The starting design is a 68-residue minibinder that meets its target, a WLM domain-containing protein from Heyndrickxia, with two helices and the loop between them. All structures and binding outcomes here are model predictions, not experimental results.

Target sequence: MDKGDRGILQIREMATELLKNAGCTAHLKIKKQFPGGRLVGGKYHPHTDTITLYIETIRRQCELLFGSCEWFLPYATIVLAHEIGHAMDENLPLLSAAFEESGHLPEKQALALTIEQNAWDFAGQLIPVHLEPLFQKIMDESLSAYRQPVMAGAY

Starting design: MTIEEKREKLKDLIDDEIEELIDEEFKKMGKDPDSGLFDNDEVELNRLWHKYYDKAVENHKDLIALVQ

Here is the predicted structure of the unmutated complex.
């Protein structure tokens, strides 16, 4: 079994346990990366109730943020917990619709921040206590762009 | 191949098609994949996923009917 297969097996075992502990019935899909080299580590798809993890993107993010891949499995756990937070957010459909209908950039940014904050709040309830420092670092980095003033066309 | 297996492969095909369409949309918007540690367009990803999912389902409606 090569190194990649062992890593995927560890991810599936972790994900089975985390989904069960959260009471989340979303389907899990594992892919290597999002097209175009985009740094998307995970995504929740409301229409199909599916969480996708992009394993090579997760490795890349872990390396960029922590300087090594030694924290790969804890990092992937936190990414999955965040996507579970989206899957379990009963307000996601209403907030997403409001985001789509808004023509006002500050309002869209506030809605996007709310959606992401809801997911991170739920994820924090799932994370083992010993992972709290990693969780805080990843969450703060993820939220930092949503907290910036609206500029450069980004949300 | 069972009917359930055919359904699952069709879902995978649709998902892959949607991801490529989203990447193409981001290219048109000028979004640089190297601009940050995280792609912080997750809300936009959800919007685009919703948009292209409806299109993809309509484009494959005959195949979807065949695997009912």
């Amino acid at each position: 079994m090569d190194k990649g297969d062992r890593g995927i097996l560890q991810i599936r075992e972790m994900a089975t346990e985390l989904l069960k502990n959260a009471g989340c019935t979303a389907h899990l899909k594992i892919k290597k990366q999002f097209p175009g080299g985009r740094l998307v580590g995970g995504k929740y798809h409301p229409h199909t109730d599916t969480i996708t993890l992009y394993i090579e993107t997760i490795r890349r993010q872990c390396e960029l943020l922590f300087g090594s891949c030694e924290w790969f499995l804890p990092y992937a756990t936190i990414v999955l917990a965040h996507e579970i937070g989206h899957a379990m957010d009963e307000n996601l459909p209403l907030l997403s619709a409001a985001f789509e209908e808004s023509g006002h950039l500050p309002e869209k940014q506030a809605l996007a921040l709310t959606i992401e904050q809801n997911a991170w709040d739920f994820a924090g309830q799932l994370i083992p206590v010993h992972l709290e420092p990693l969780f805080q670092k990843i969450m703060d980095e993820s939220l930092s762009a949503y907290r910036q003033p609206v500029m450069a066309g980004a949300y | 191949m069972t009917i359930e297996e055919k359904r699952e492969k069709l879902k995978d095909l649709i998902d892959d098609e949607i991801e490529e369409l989203i990447d193409e949309e981001f290219k048109k918007m000028g979004k640089d994949p190297d601009s940050g540690l995280f792609d912080n367009d997750e809300v936009e990803l959800n919007r685009l996923w919703h948009k292209y999912y409806d299109k993809a389902v309509e484009n494959h409606k005959d195949l979807i009917a065949l695997v009912q």

The binder's first helix presents a row of acidic side chains, D12, D15, D16, E19 and D23, to the target's K29, K31, K43 and R38, and lies against target F34 and P35. In the loop, binder L37 and F38 settle among target L64, L65, Y75 and E141. The second helix places V43 against target F99, A112 and I115, and L45 against target F34 and V40.

## Trial 1: E19->D and F26->L

Binder E19 forms salt bridges with target K31 and K43, hydrogen-bonds to Y54 and rests against F34 and P35, while binder F26 leans on target R38. With both side chains made smaller, the design is level with the start by the score, and neither edit is kept. D19 retains the polar contacts and L26 still reaches target R38, which probably explains the tolerance.

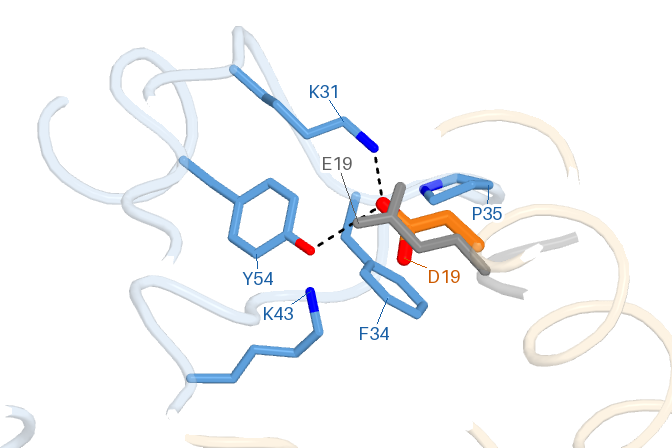
Binder E19->D is shown with the old side chain in gray, the new one in orange, and target K31, F34, P35, K43 and Y54 in blue. Only one of the repeated predictions is pictured each time, with dashes for its possible hydrogen bonds; some don't hold up in repeat predictions, and the text doesn't count them.

## Trial 2: D15->E and E20->R

These edits lengthen binder D15, which pairs with target K29, and reverse the charge of binder E20, which touches target P35. Together they are expected to make little difference, so the start remains the working design. E15 keeps the salt bridge and R20 only grazes P35, suggesting that the packing at position 20 matters little.

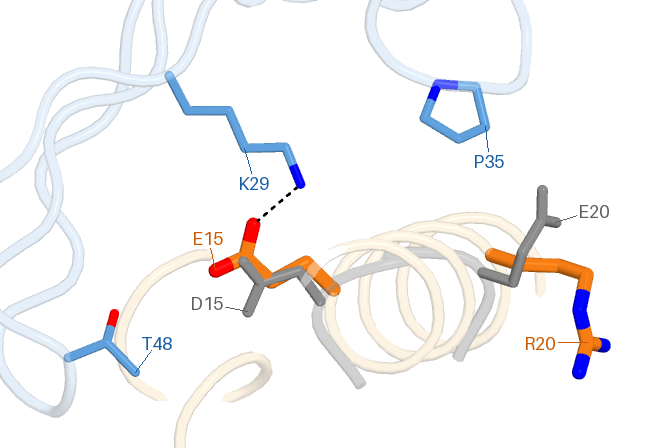
Binder D15->E and E20->R appear with target K29, P35 and T48.

## Trial 3: E19->D

Binder E19, the partner of target K31, K43 and Y54, is now shortened on its own. By the model, binding is about as likely as before, and the edit is set aside. D19 gives up some packing but keeps both salt bridges and the hydrogen bond, so the carboxylate seems to count for more than the length of the chain carrying it.

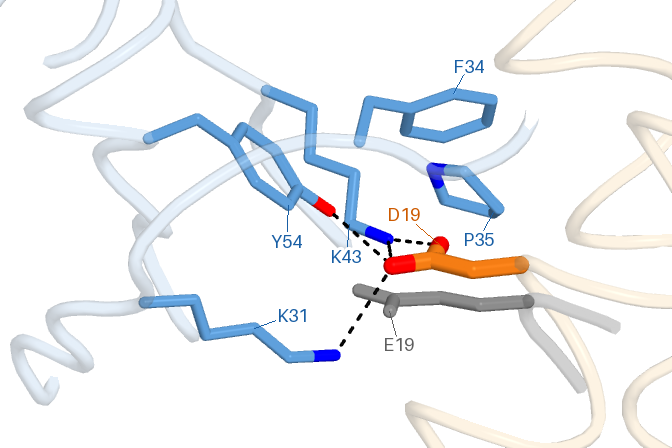
Binder E19->D sits among target K31, F34, P35, K43 and Y54.

## Trial 4: D16->V and E44->D

Binder D16 forms a salt bridge with target K31, whereas binder E44 only brushes target F99. The edited design is far inferior by the score and is dropped. The model cannot place it reliably on the target. Losing an acid beside K31 is a plausible cause, but valine and aspartate are both poor helix formers, and the edits are not tested separately.

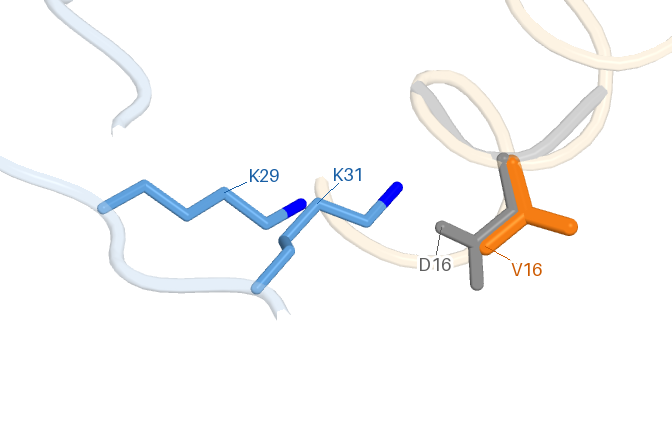
Binder D16->V is drawn near target K29 and K31, with the variant laid onto the earlier design's pose.

## Trial 5: N46->I

Binder N46, in the second helix, makes only glancing contact with target K43, Y44 and P46. Replacing it with isoleucine is expected to help, and the edit enters the working design. I46 rests against target P46, whose nonpolar ring probably suits a hydrocarbon better than an amide. Elsewhere, salt bridges form from binder D15 to target K43 and from binder R47 to target E100, while binder E19, L37 and F38 lose some packing.

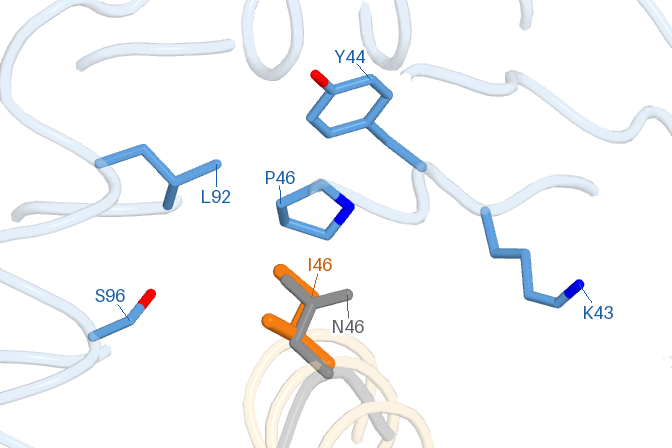
Binder N46->I is shown with target K43, Y44, P46, L92 and S96.

## Trial 6: K31->R and L45->W

The binder's own K31, in the loop, has a backbone hydrogen bond to target R38, and binder L45 nestles against target F34 and V40. With both edited, the design is much less likely to bind, by the model, and is discarded. No dependable binding arrangement emerges. Arginine preserves the charge of lysine, so the likelier problem is a tryptophan too bulky for the leucine's space, though this pair cannot establish that.

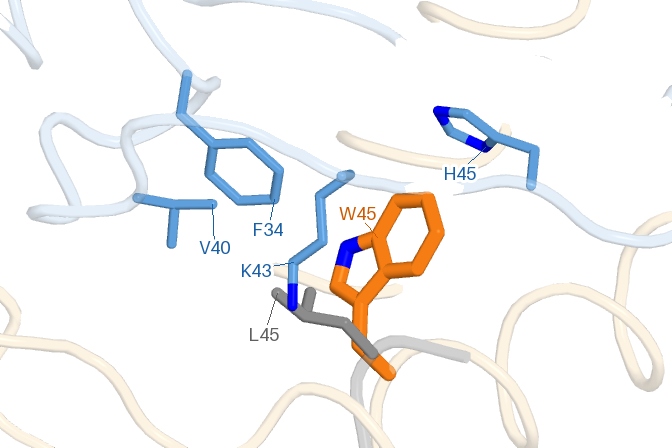
Binder L45->W appears beside target F34, V40, K43 and H45.

## Trial 7: E19->R

This edit reverses the charge of binder E19, which bridges target K31 and K43 and hydrogen-bonds to Y54. It is expected to hurt greatly and is not kept. The binder's placement becomes uncertain, probably because a long, positive side chain now faces two lysines. Since aspartate is tolerated here, the position appears to call for negative charge.

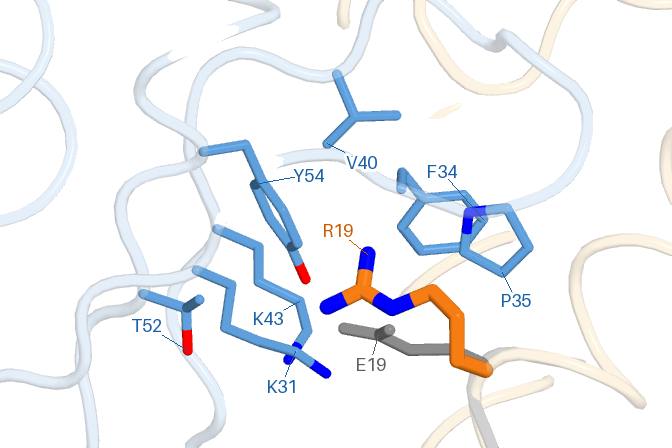
Binder E19->R, laid onto the earlier design's pose, is shown with target K31, F34, P35, K43 and Y54.

## Trial 8: K31->T and L45->V

Smaller, branched residues replace binder K31, linked through the backbone to target R38, and binder L45, which contacts target F34 and V40. The result is inferior by the score, leaving the working design unchanged. The binder shifts: T31 meets target G37, V45 moves to target K43 and H45, and binder D12 and D15 lose salt bridges. Valine may be too short to hold the F34 and V40 patch, but the loop edit could also drive the shift.

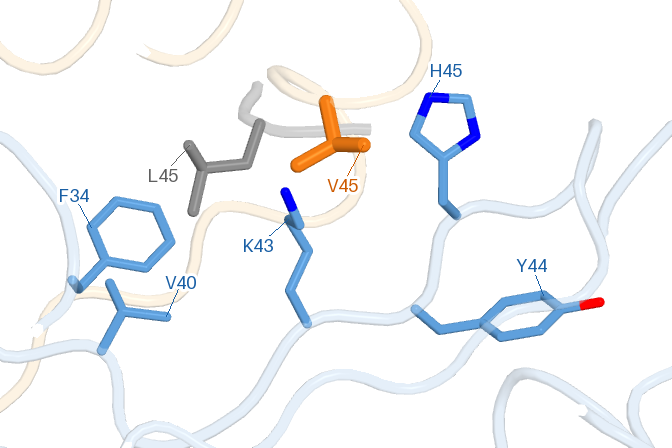
Binder L45->V is drawn with target F34, V40, K43, Y44 and H45.

## Trial 9: W49->Q

Binder W49 lays its large ring against target H45. With glutamine there, the design is far superior by the score and becomes the working design. Q49 still touches H45, also lies along target K43, and hydrogen-bonds to K43 and the backbone of target Y44. A slim amide that both donates and accepts hydrogen bonds probably matches this target strand better than an indole does. Contacts also rearrange along the first helix, where binder E8 and D12 reach target H27.

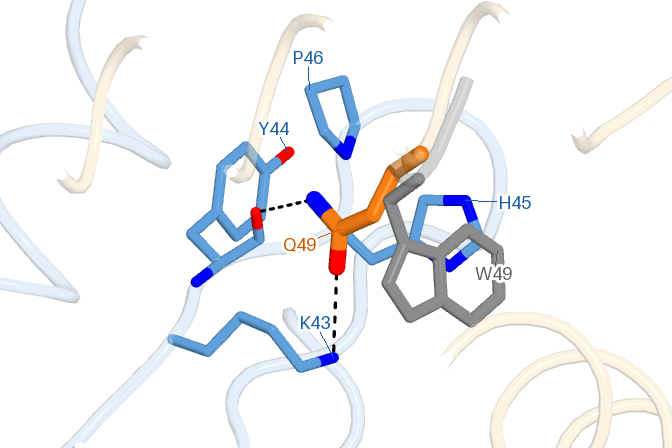
Binder W49->Q appears with target K43, Y44, H45 and P46.

## Trial 10: K11->S and E19->D

Binder K11 scarcely reaches target T48 and T50, while binder E19 remains engaged with target K31, K43 and Y54. The two edits make binding more likely, by the model, and both are carried forward. S11 hydrogen-bonds to target K29, and D19 preserves the polar contacts of E19. Binder D12 and D15 regain salt bridges to target K29 and K31, respectively, as the contacts with target H27 disappear. Removing a positive charge near K29 may be the benefit, but E19->D was neutral alone only in an earlier design, so the credit stays with the pair.

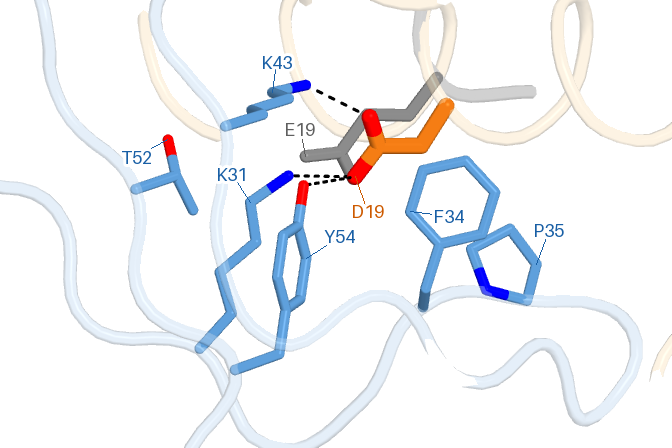
Binder E19->D is shown among target K31, F34, P35, K43, T52 and Y54.

## Trial 11: S11->W and G36->M

Larger side chains replace binder S11, hydrogen-bonded to target K29, and binder G36, which skims target L39. The pair is expected to hurt and is dropped. W11 loses the hydrogen bond and hardly meets K29. M36 contacts target L39, Q61, L64 and L65, but binder L37 and F38 lose their hold on target L64 and Y75. Either the missing hydrogen bond or the disturbed loop could outweigh the added packing.

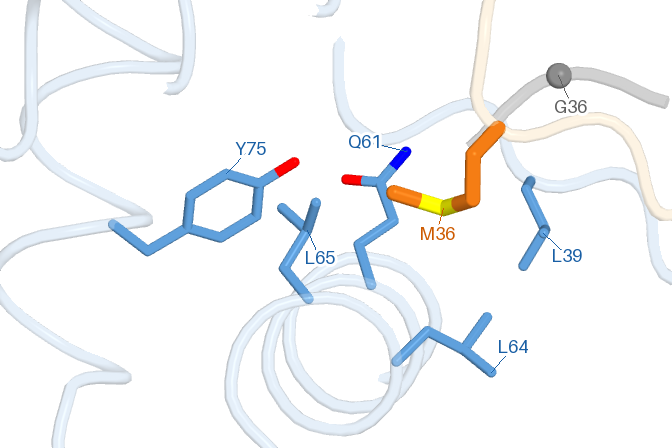
Binder G36->M is drawn with target L39, Q61, L64, L65 and Y75.

## Trial 12: N40->G

Binder N40 rests against target A145 and Y146 and has a backbone hydrogen bond to Y146. The glycine variant is comparable by the score and is not adopted. Its packing on these residues goes, along with some at binder L37 and F38, but the hydrogen bond survives. The backbone may therefore be what matters here.

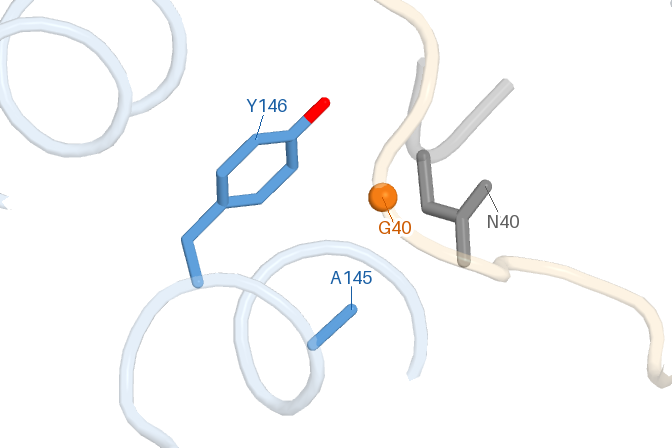
Binder N40->G appears next to target A145 and Y146.

## Trial 13: K31->R and P33->A

Both binder residues meet target R38, K31 through a backbone hydrogen bond and P33 through packing. The edits are expected neither to help nor to hurt, and the working design stands. R31 keeps the hydrogen bond, A33 makes only faint contact, and binder N40 parts from target Y146. The tolerance of R31 here points toward L45->W as the trouble in trial 6, without proving it.

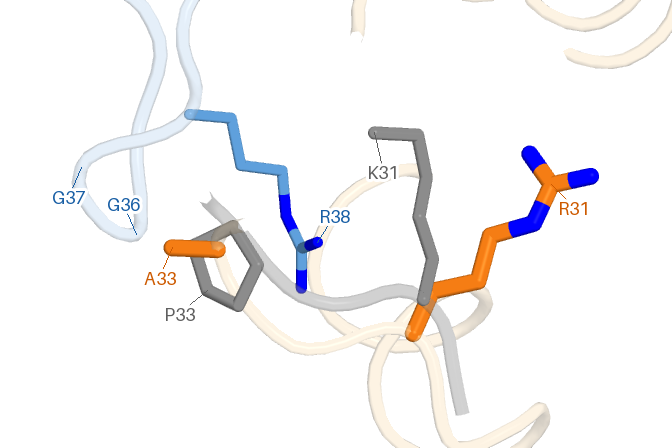
Binder P33->A and K31->R are shown with target G36, G37 and R38.

## Trial 14: D32->G

Binder D32 is a loop residue at the fringe of target R38. Removing its side chain leaves the design about as likely to bind, by the model, and the edit is not retained. G32 is just as peripheral. Packing is lost between binder P33 and target R38 and between binder N40 and target Y146, apparently at little cost.

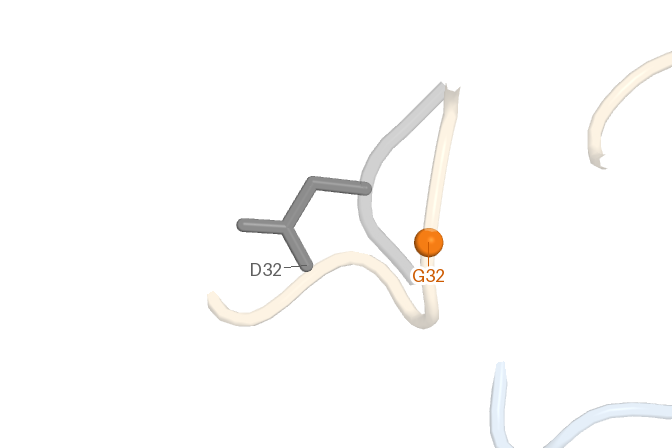
Binder D32->G is shown with no target residue close enough to be drawn.

## Trial 15: R47->V

Binder R47 lies against target F99 and E100. Valine in its place is roughly equal by the score, so arginine stays. V47 touches the same two residues, and binder I46 gains contact with target H86. A positive charge seems unnecessary here despite the nearby glutamate.

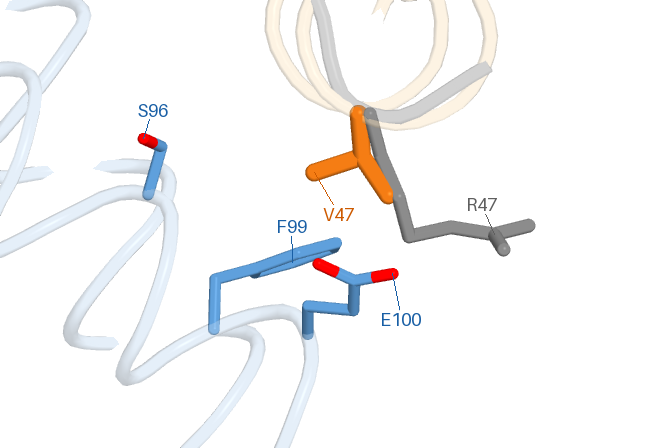
Binder R47->V appears with target S96, F99 and E100.

## Trial 16: D32->P

Binder D32, still only marginally in contact with target R38, now becomes proline. No appreciable effect is expected, and the edit is left out. P32 remains at the edge of the interface, while binder E8 gains a salt bridge to target K29 and binder N40 loses packing on target Y146. Since both flexible glycine and rigid proline are accepted, position 32 probably contributes little.

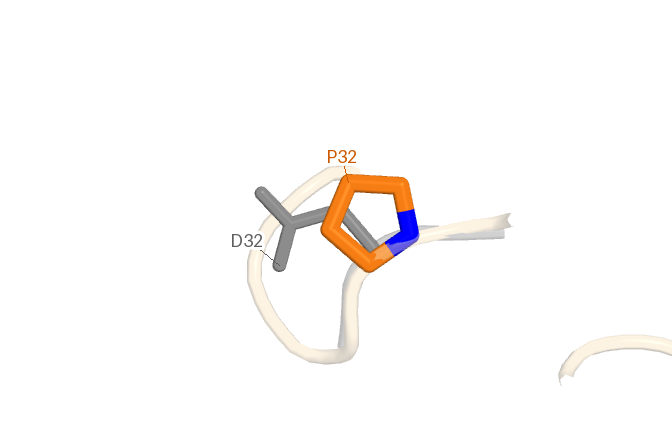
Binder D32->P is drawn alone, as no target residue lies near enough to include.

## Trial 17: F26->L

Binder F26 sets its aromatic ring against target R38. With leucine there, the design is far inferior by the score, and phenylalanine is retained. L26 still touches R38, but binder D15 trades its salt bridges with target K31 and K43 for one with K29. An aromatic ring can interact favorably with arginine, yet this edit was tolerated alongside E19->D in trial 1. Its cost seems to depend on the rest of the design, and the contacts do not fully explain its size.

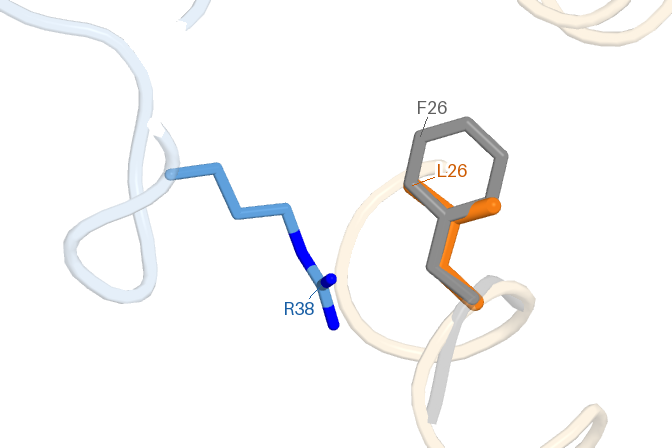
Binder F26->L is shown beside target R38.

## The final design

The best design is the one from trial 10, carrying K11->S, E19->D, N46->I and W49->Q. It is far superior to the start by the score, and its interface is predicted with confidence.

Final design: MTIEEKREKLSDLIDDEIDELIDEEFKKMGKDPDSGLFDNDEVELIRLQHKYYDKAVENHKDLIALVQ

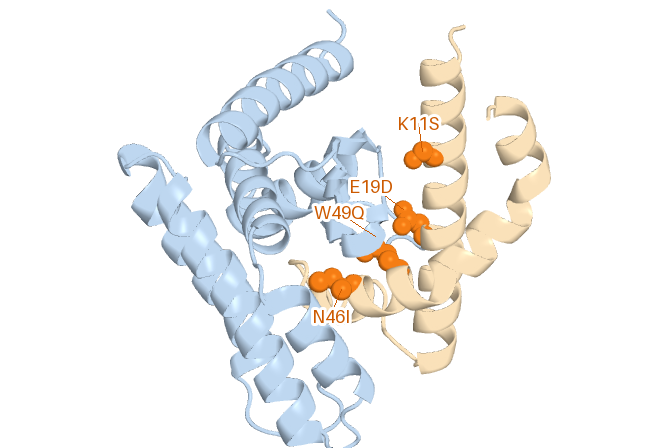
The whole final complex shows the target in pale blue and the binder in pale orange, with side chains that differ from the start as orange spheres.

## What this target wants from a binder

The predictions favor an acidic first helix, with binder positions 12, 15, 16, 19 and 23 facing target K29, K31, K43 and R38. Position 19 accepts either aspartate or glutamate. A small hydrogen-bonding residue appears to suit position 11, though serine's gain comes paired with D19. Phenylalanine is the safer choice at 26.

On the second helix, the predictions favor isoleucine at 46, against target P46 and L92, and especially glutamine at 49, hydrogen-bonding to target K43 and the Y44 backbone. Leucine is best left at 45, since the larger and smaller replacements both fare worse, each in a paired edit. Binder L37, F38 and V43 supply further nonpolar contacts but are untested, while positions 32, 40 and 47 tolerate the replacements tried without gain.

The modelled results argue against a positive charge at binder position 19. Less directly, they also argue against removing the acid at 16 and against adding bulk at 11, 36 or 45.